# Minibinder mutations against a Paenibacillus YopX family protein

Target, a YopX family protein (or one domain of it) from an unclassified Paenibacillus: MSRQPKYRAWYKPLGVMIEPEKLEMINFEVKVLGVYLKMDGRGFHKLRLSDFELMLYTGVYDDPFNEDEVEIADGDIIRFECEDIGTVICEVKFQICEFLLISNSFPDGFMRLGEAAEFDREHSWIPFSQRLGNIYENPELFG

Starting minibinder: GRQVTRSEIRKNPDFIFKEFQKQLKKQFGIDVVVKNQKDFQEALDSLSLSQARSIQRELKAALAEKLEKEEAQ

Modelled complex:
């Protein structure tokens, strides 16, 4: 049985991030999101999908020795140690049907997420990685 | 040998802290107390990436050995 896709959503009109636990539903057929957001004297809203930037979670985690457990998502800005290159700061981007790590430090401008990740029988994760922020909340980190 | 998982690492913090303190002394002559996540992170941040990689390899190996002993019993 496949896992349900997990999203967070950036609400463009207010510039706020809706974390997965506040995202009640996504209806792609009628293009509406149900979100828990305190706005206009109410705590729940059905809003237009077009007002959001959706970010799919990758199923890949950061370094297991980090203090907090972080599952990496589309739009994240991460730092990790890359063999033969050194420390890389990159954007996680879902493009077409795969996740890419985008940085000018890579010869081709990107690395596929699967090339950076290890699998340990239970989870995939990137050794020596740490999430620094994301492109919506921290645009200054990546430029 | 036995590969440790992300979950196994995160479920054994006190063992990891003790072993990290030992490896800091053994590999680099660094004599610090590591009792909690803050101590761990501060010391880890002071290392080069090459040093951190070497220590984390040893941490995983030590945990694998510990788990193998527990599974044999």
């Amino acid at each position: 049985m496949s896992r349900q896709p997990k999203y967070r959503a950036w609400y463009k009109p207010l510039g706020v991030m809706i974390e997965p636990e506040k995202l009640e539903m996504i209806n792609f057929e009628v293009k509406v999101l149900g979100v828990y957001l305190k706005m206009d004297g109410r705590g729940f809203h059905k809003l237009r999908l077009s007002d959001f930037e959706l970010m799919l979670y990758t199923g890949v985690y950061d370094d297991p020795f980090n203090e907090d457990e972080v599952e990496i998502a589309d739009g994240d800005i991460i730092r990790f140690e890359c063999e033969d290159i050194g420390t890389v700061i990159c954007e996680v981007k879902f493009q077409i049907c795969e996740f890419l790590l985008i940085s000018n430090s890579f010869p081709d401008g990107f690395m596929r997420l699967g090339e950076a990740a290890e699998f340990d029988r239970e989870h995939s994760w990137i050794p020596f990685s740490q999430r620094l922020g994301n492109i919506y909340e921290n645009p200054e980190l990546f430029g | 040998g036995r590969q440790v998982t992300r979950s196994e690492i995160r479920k054994n913090p006190d063992f990891i802290f003790k072993e990290f303190q030992k490896q800091l002394k053994k590999q680099f002559g660094i004599d610090v107390v590591v009792k909690n996540q803050k101590d761990f992170q501060e010391a880890l941040d002071s290392l080069s990436l090459s040093q951190a990689r070497s220590i984390q390899r040893e941490l995983k190996a030590a945990l694998a050995e510990k788990l193998e002993k527990e599974e044999a019993q």

The site lay mostly in acidic target loops, Y61 to V70 and E118 to F128, along with E81 and E83. Binder helix 1 reached both loop regions, while helices 2, 3 and 4 surrounded target F65. All structures and binding outcomes here were computed, not measured. Each step mutated the parent, meaning the best design up to that point.

## Q3F and K60H

With Q3F and K60H in place, the binder was predicted to bind far worse. In the parent, loop residue Q3 hydrogen-bonded to the backbone of target F119, and K60 lay against target F65. Phenylalanine cannot make that bond and histidine has less reach than lysine, but the variant had no reliable pose to show which mattered.

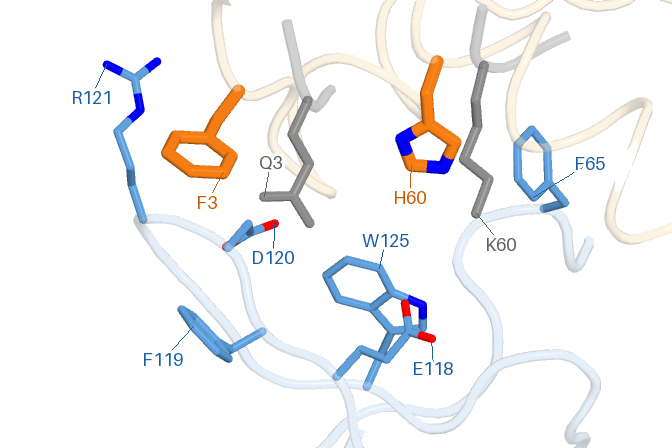
Binder Q3F and K60H near target F65, F119 and D120, with old side chains gray, new ones orange and target residues blue. Dashes in these pictures mark polar contacts in a single prediction; the text goes by what most predictions agree on, which may be fewer bonds.

## R10H and Q56E

Here R10H and Q56E were examined, and predicted binding was greatly diminished. Binder R10 had hydrogen-bonded to the backbone of target P64, N66 and E67, and Q56 had rested on target F65 and F128. No convincing complex emerged. Both mutations made the binder more negative, which may have suited this acidic site poorly.

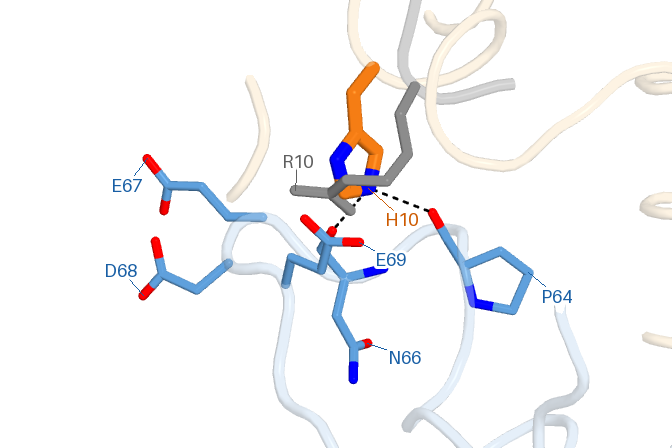
Binder R10H beside target P64, N66, E67 and E69.

## I16V and Q37L

The I16V and Q37L variant's computed affinity sank far below the parent's. Binder I16 had touched target F65, while Q37, in helix 3, had hydrogen-bonded to that residue's backbone. Valine trims the first contact and leucine cannot form the second, though the variant's placement was too uncertain to separate their effects.

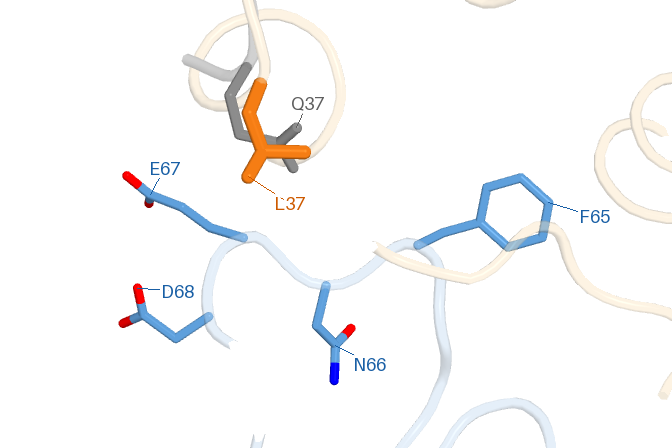
Binder Q37L, laid onto the parent's pose, near target F65, N66 and E67.

## Q37K and R53S

The modeling suggested that Q37K and R53S loosened binding, and it gave no dependable pose. Lysine replaced the binder amide that bonded to target F65, and serine in helix 4 was probably too short to cover target F128 as arginine had.

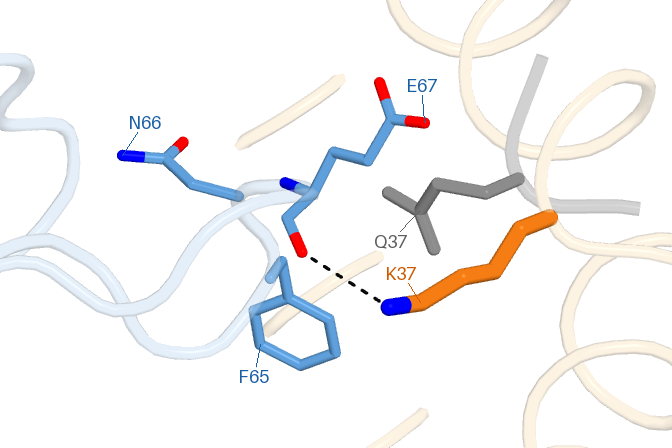
Binder Q37K near target F65, N66 and E67.

## R2E and Q37L

With R2E and Q37L, the binder was expected to bind much more weakly. Binder R2 had sat near the like-charged target R121, so glutamate could in principle have relieved a repulsion. The variant could not be placed with confidence, and the recurrence of Q37L cast suspicion on losing that glutamine.

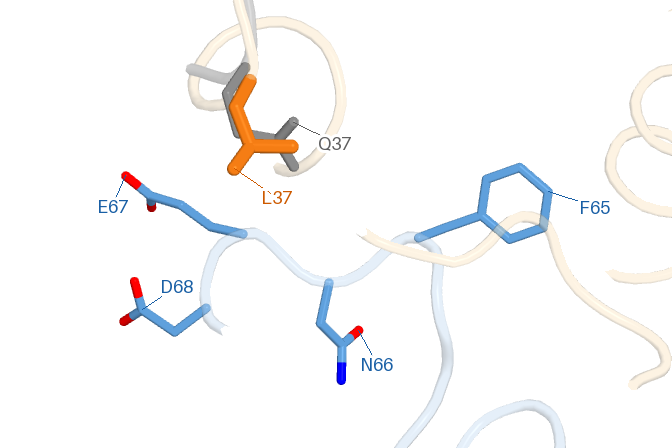
Binder Q37L, overlaid on the parent's pose, beside target F65 through D68.

## R2W and L49I

R2W and L49I sharply diminished predicted binding. Tryptophan removed the binder charge near target R121 but added bulk, and isoleucine reshaped the helix 4 side chain lying on target E81. Without a trustworthy pose, the size of the loss went unexplained.

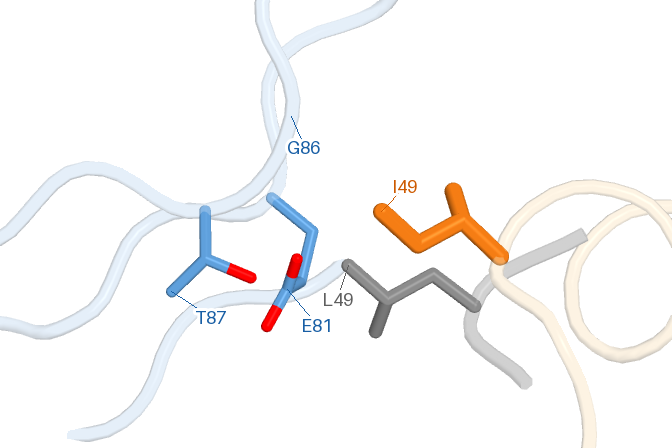
Binder L49I near target E81, G86 and T87.

## F40Y and L49R

The F40Y and L49R variant's predicted affinity fell below the parent's. Binder Y40 still met target F65, and R49 added a salt bridge to its contact with target E81, while binder Q3 lost its hydrogen bond. A new charge pair was not enough, perhaps because exposed salt bridges compete with water.

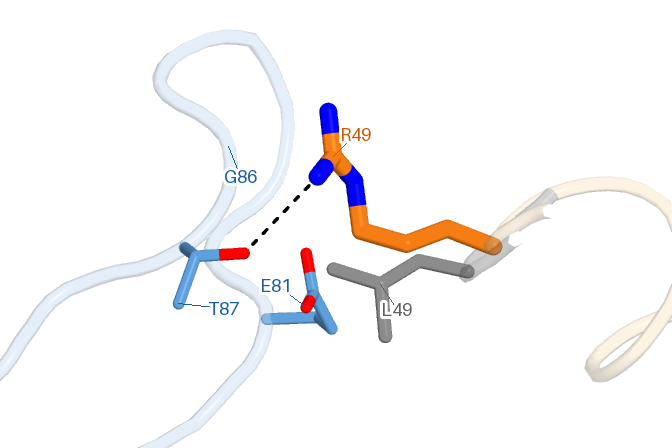
Binder L49R beside target E81, G86 and T87.

## F40Y and R53K

The modeled complex suggested that F40Y and R53K left binding about the same, so the starting design remained the parent. Binder Y40 stayed on target F65, and K53 kept the contact with target F128 while bridging to E83. The binder's Q3 bond vanished here too, hinting that the previous loss owed more to L49R.

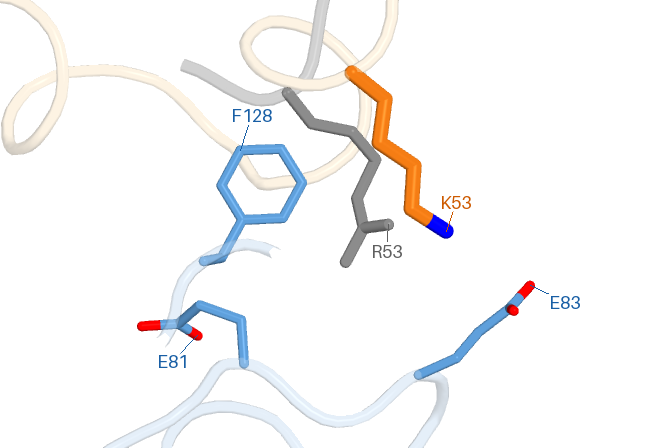
Binder R53K among target E81, E83 and F128.

## Q37N and L49A

Carrying Q37N and L49A, the binder was predicted to bind worse. Its shorter N37 still touched target E67 but lost the bond to the F65 backbone, and A49 only grazed target E81. Binder Q41 took up a bond to that backbone and R10 bridged to target E69, while the Q3 bond disappeared. The new contacts apparently did not make up for the shortened side chains.

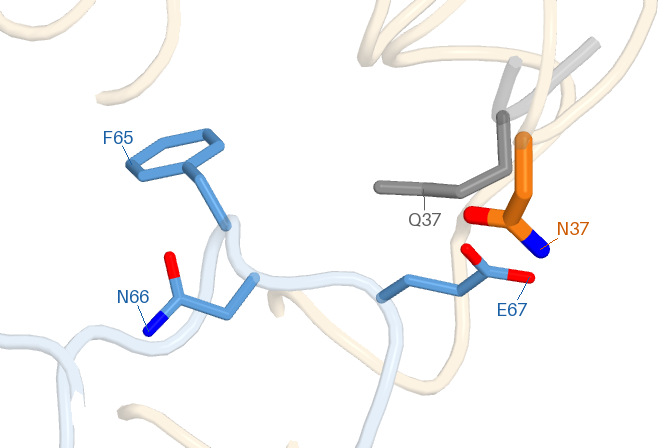
Binder Q37N near target F65, N66 and E67.

## R10K and Q56R

R10K and Q56R enhanced predicted binding, and both were carried forward. Binder K10 kept backbone hydrogen bonds to target P64 and N66 and exchanged E67 for D68. Binder R56 still lay on target F65 and F128 but added a salt bridge to D63, plausibly because arginine combines a long packing surface with a charged tip. Binder R6 and A52 gained contacts with target H123 and F128 respectively, and the Q3 bond was lost.

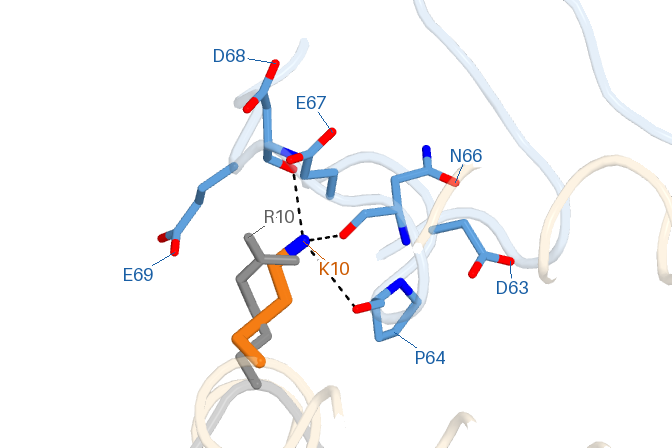
Binder R10K beside target P64, N66, E67 and D68.

## S7E and R56Q

The S7E and R56Q variant's modeled affinity dropped far below the new parent's, with no well-defined pose. Binder S7 had hydrogen-bonded to target E122, which glutamate would tend to repel, and glutamine could not keep R56's salt bridge to target D63. Either change could have contributed.

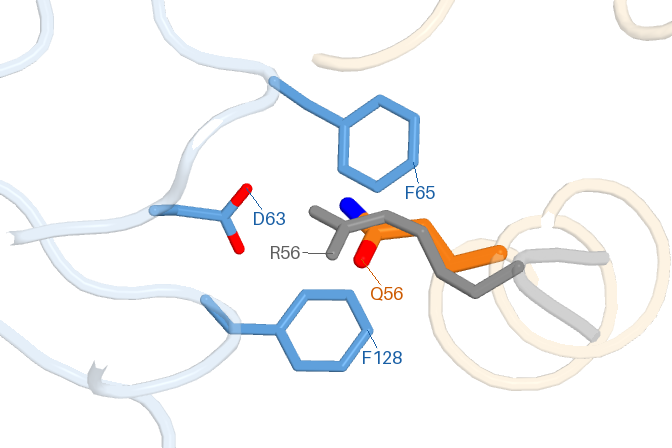
Binder R56Q near target D63, F65 and F128.

## S7T and I16V

The modeled complex suggested that S7T and I16V tightened binding, and this variant became the parent. Binder T7 retained a hydroxyl and its bond to target E122, and V16 still touched target F65. These unchanged contacts did not explain the gain, but valine's acceptance here pointed to Q37L as the likelier problem in their earlier pairing.

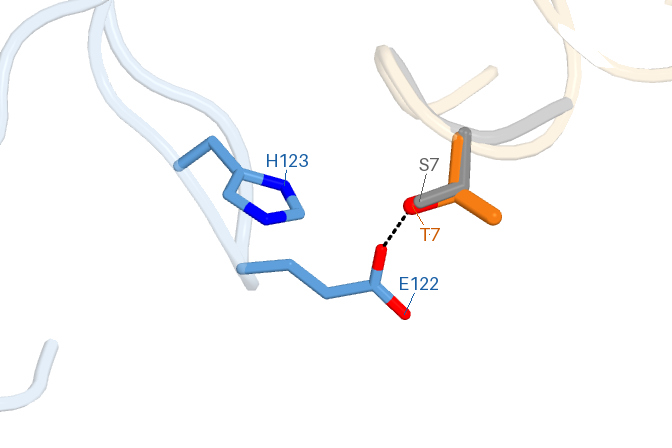
Binder S7T beside target E122 and H123.

## R6I and Q37I

With R6I and Q37I, the binder was computed to bind far worse. Binder I6 kept its backbone bond to target D120 and its packing on P64, H123 and W125, but lost arginine's contact with Y61, backbone bond to D62 and salt bridges to D62 and E69. Binder I37 made no lasting contact. Binder K10 bridged to target E69 but released the N66 and D68 backbone, suggesting that the hydrophobic replacements had weakened the polar grip on this loop.

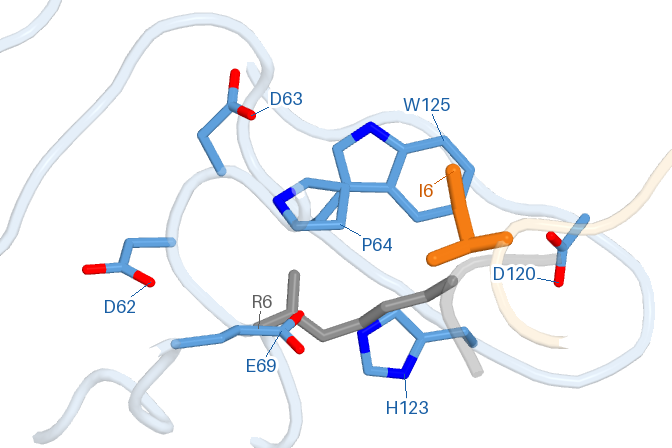
Binder R6I among target D62, P64, E69, H123 and W125.

## R53K and L59I

R53K and L59I improved predicted binding, and both were kept. In this parent, binder R53 already bridged to target E83 and lay on F128, and lysine did the same. Binder I59 only brushed target F65, where leucine had packed against it. The contacts offered no clear reason for the improvement.

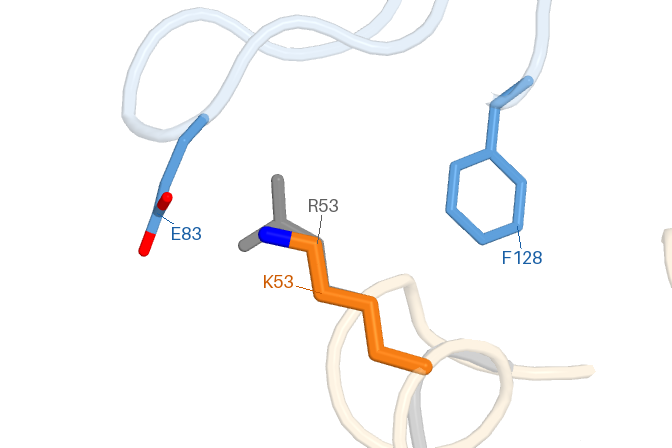
Binder R53K beside target E83 and F128.

## V16I and Q41L

The V16I and Q41L variant's expected affinity fell below the parent's. Binder I16 touched target F65 as valine had, L41 lost glutamine's faint contact with target N66, and binder K60 came away from F65. The larger residue at 16 may have disturbed the fit around that ring, though it was not tested separately from Q41L.

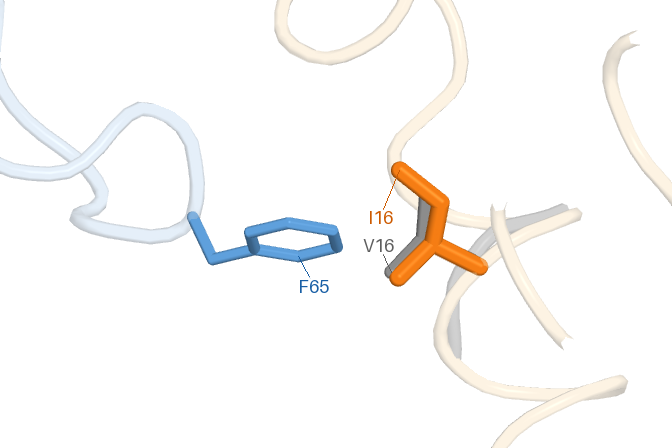
Binder V16I beside target F65.

## T5V and I9M

The modeling suggested that T5V and I9M greatly loosened binding, leaving no credible pose. Binder T5 had rested on target D120 and R121, and I9 on target P64 and F65. Valine removed a hydroxyl that may have capped helix 1, and flexible methionine may have fitted the two rings less snugly.

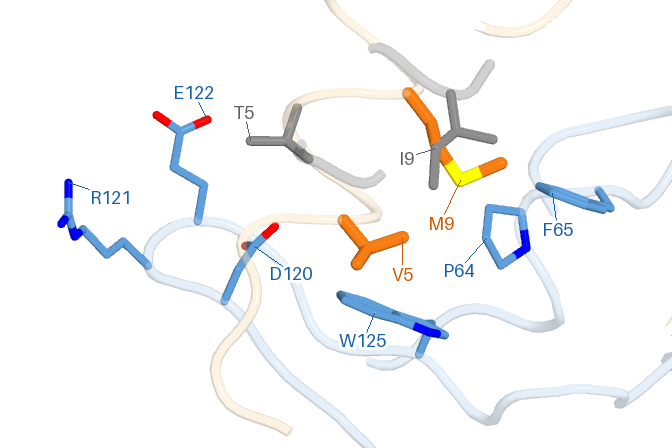
Binder T5V and I9M near target P64, F65, D120 and R121.

## The best design and what the target favored

The best design came from the R53K and L59I step and also carried S7T, R10K, I16V and Q56R. Its modeled interface was confident, and it was predicted to bind far better than the start.

Final minibinder: GRQVTRTEIKKNPDFVFKEFQKQLKKQFGIDVVVKNQKDFQEALDSLSLSQAKSIRREIKAALAEKLEKEEAQ

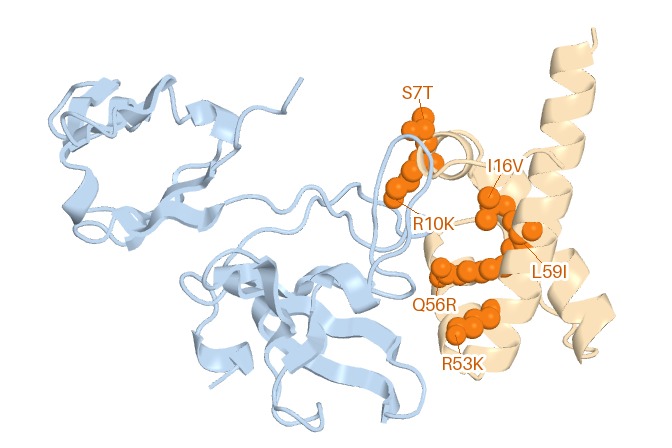
The whole final complex, with the target pale blue, the binder pale orange and side chains that differ from the start as orange spheres.

Because mutations came in pairs, preferences at single positions remained inferences. The predictions favored enclosing target F65 with the binder's hydrophobic I9, V16 and F40 and the long side chains of R56 and K60, while binder L49, A52, K53 and R56 covered target F128.

Around these rings, they favored positive charges and hydrogen-bond donors on the binder: R6 for target D62, K10 for the loop backbone, K53 for E83, R56 for D63, and a small hydroxyl side chain at 7 for E122. They also favored keeping binder Q37 on the F65 backbone, since every variant that replaced it fared worse.

The predictions argued against adding acidic residues near the target's own, replacing the binder's polar anchors at 6 and 37 with hydrophobic side chains, or cutting back the side chains at 49 and 53 to alanine or serine.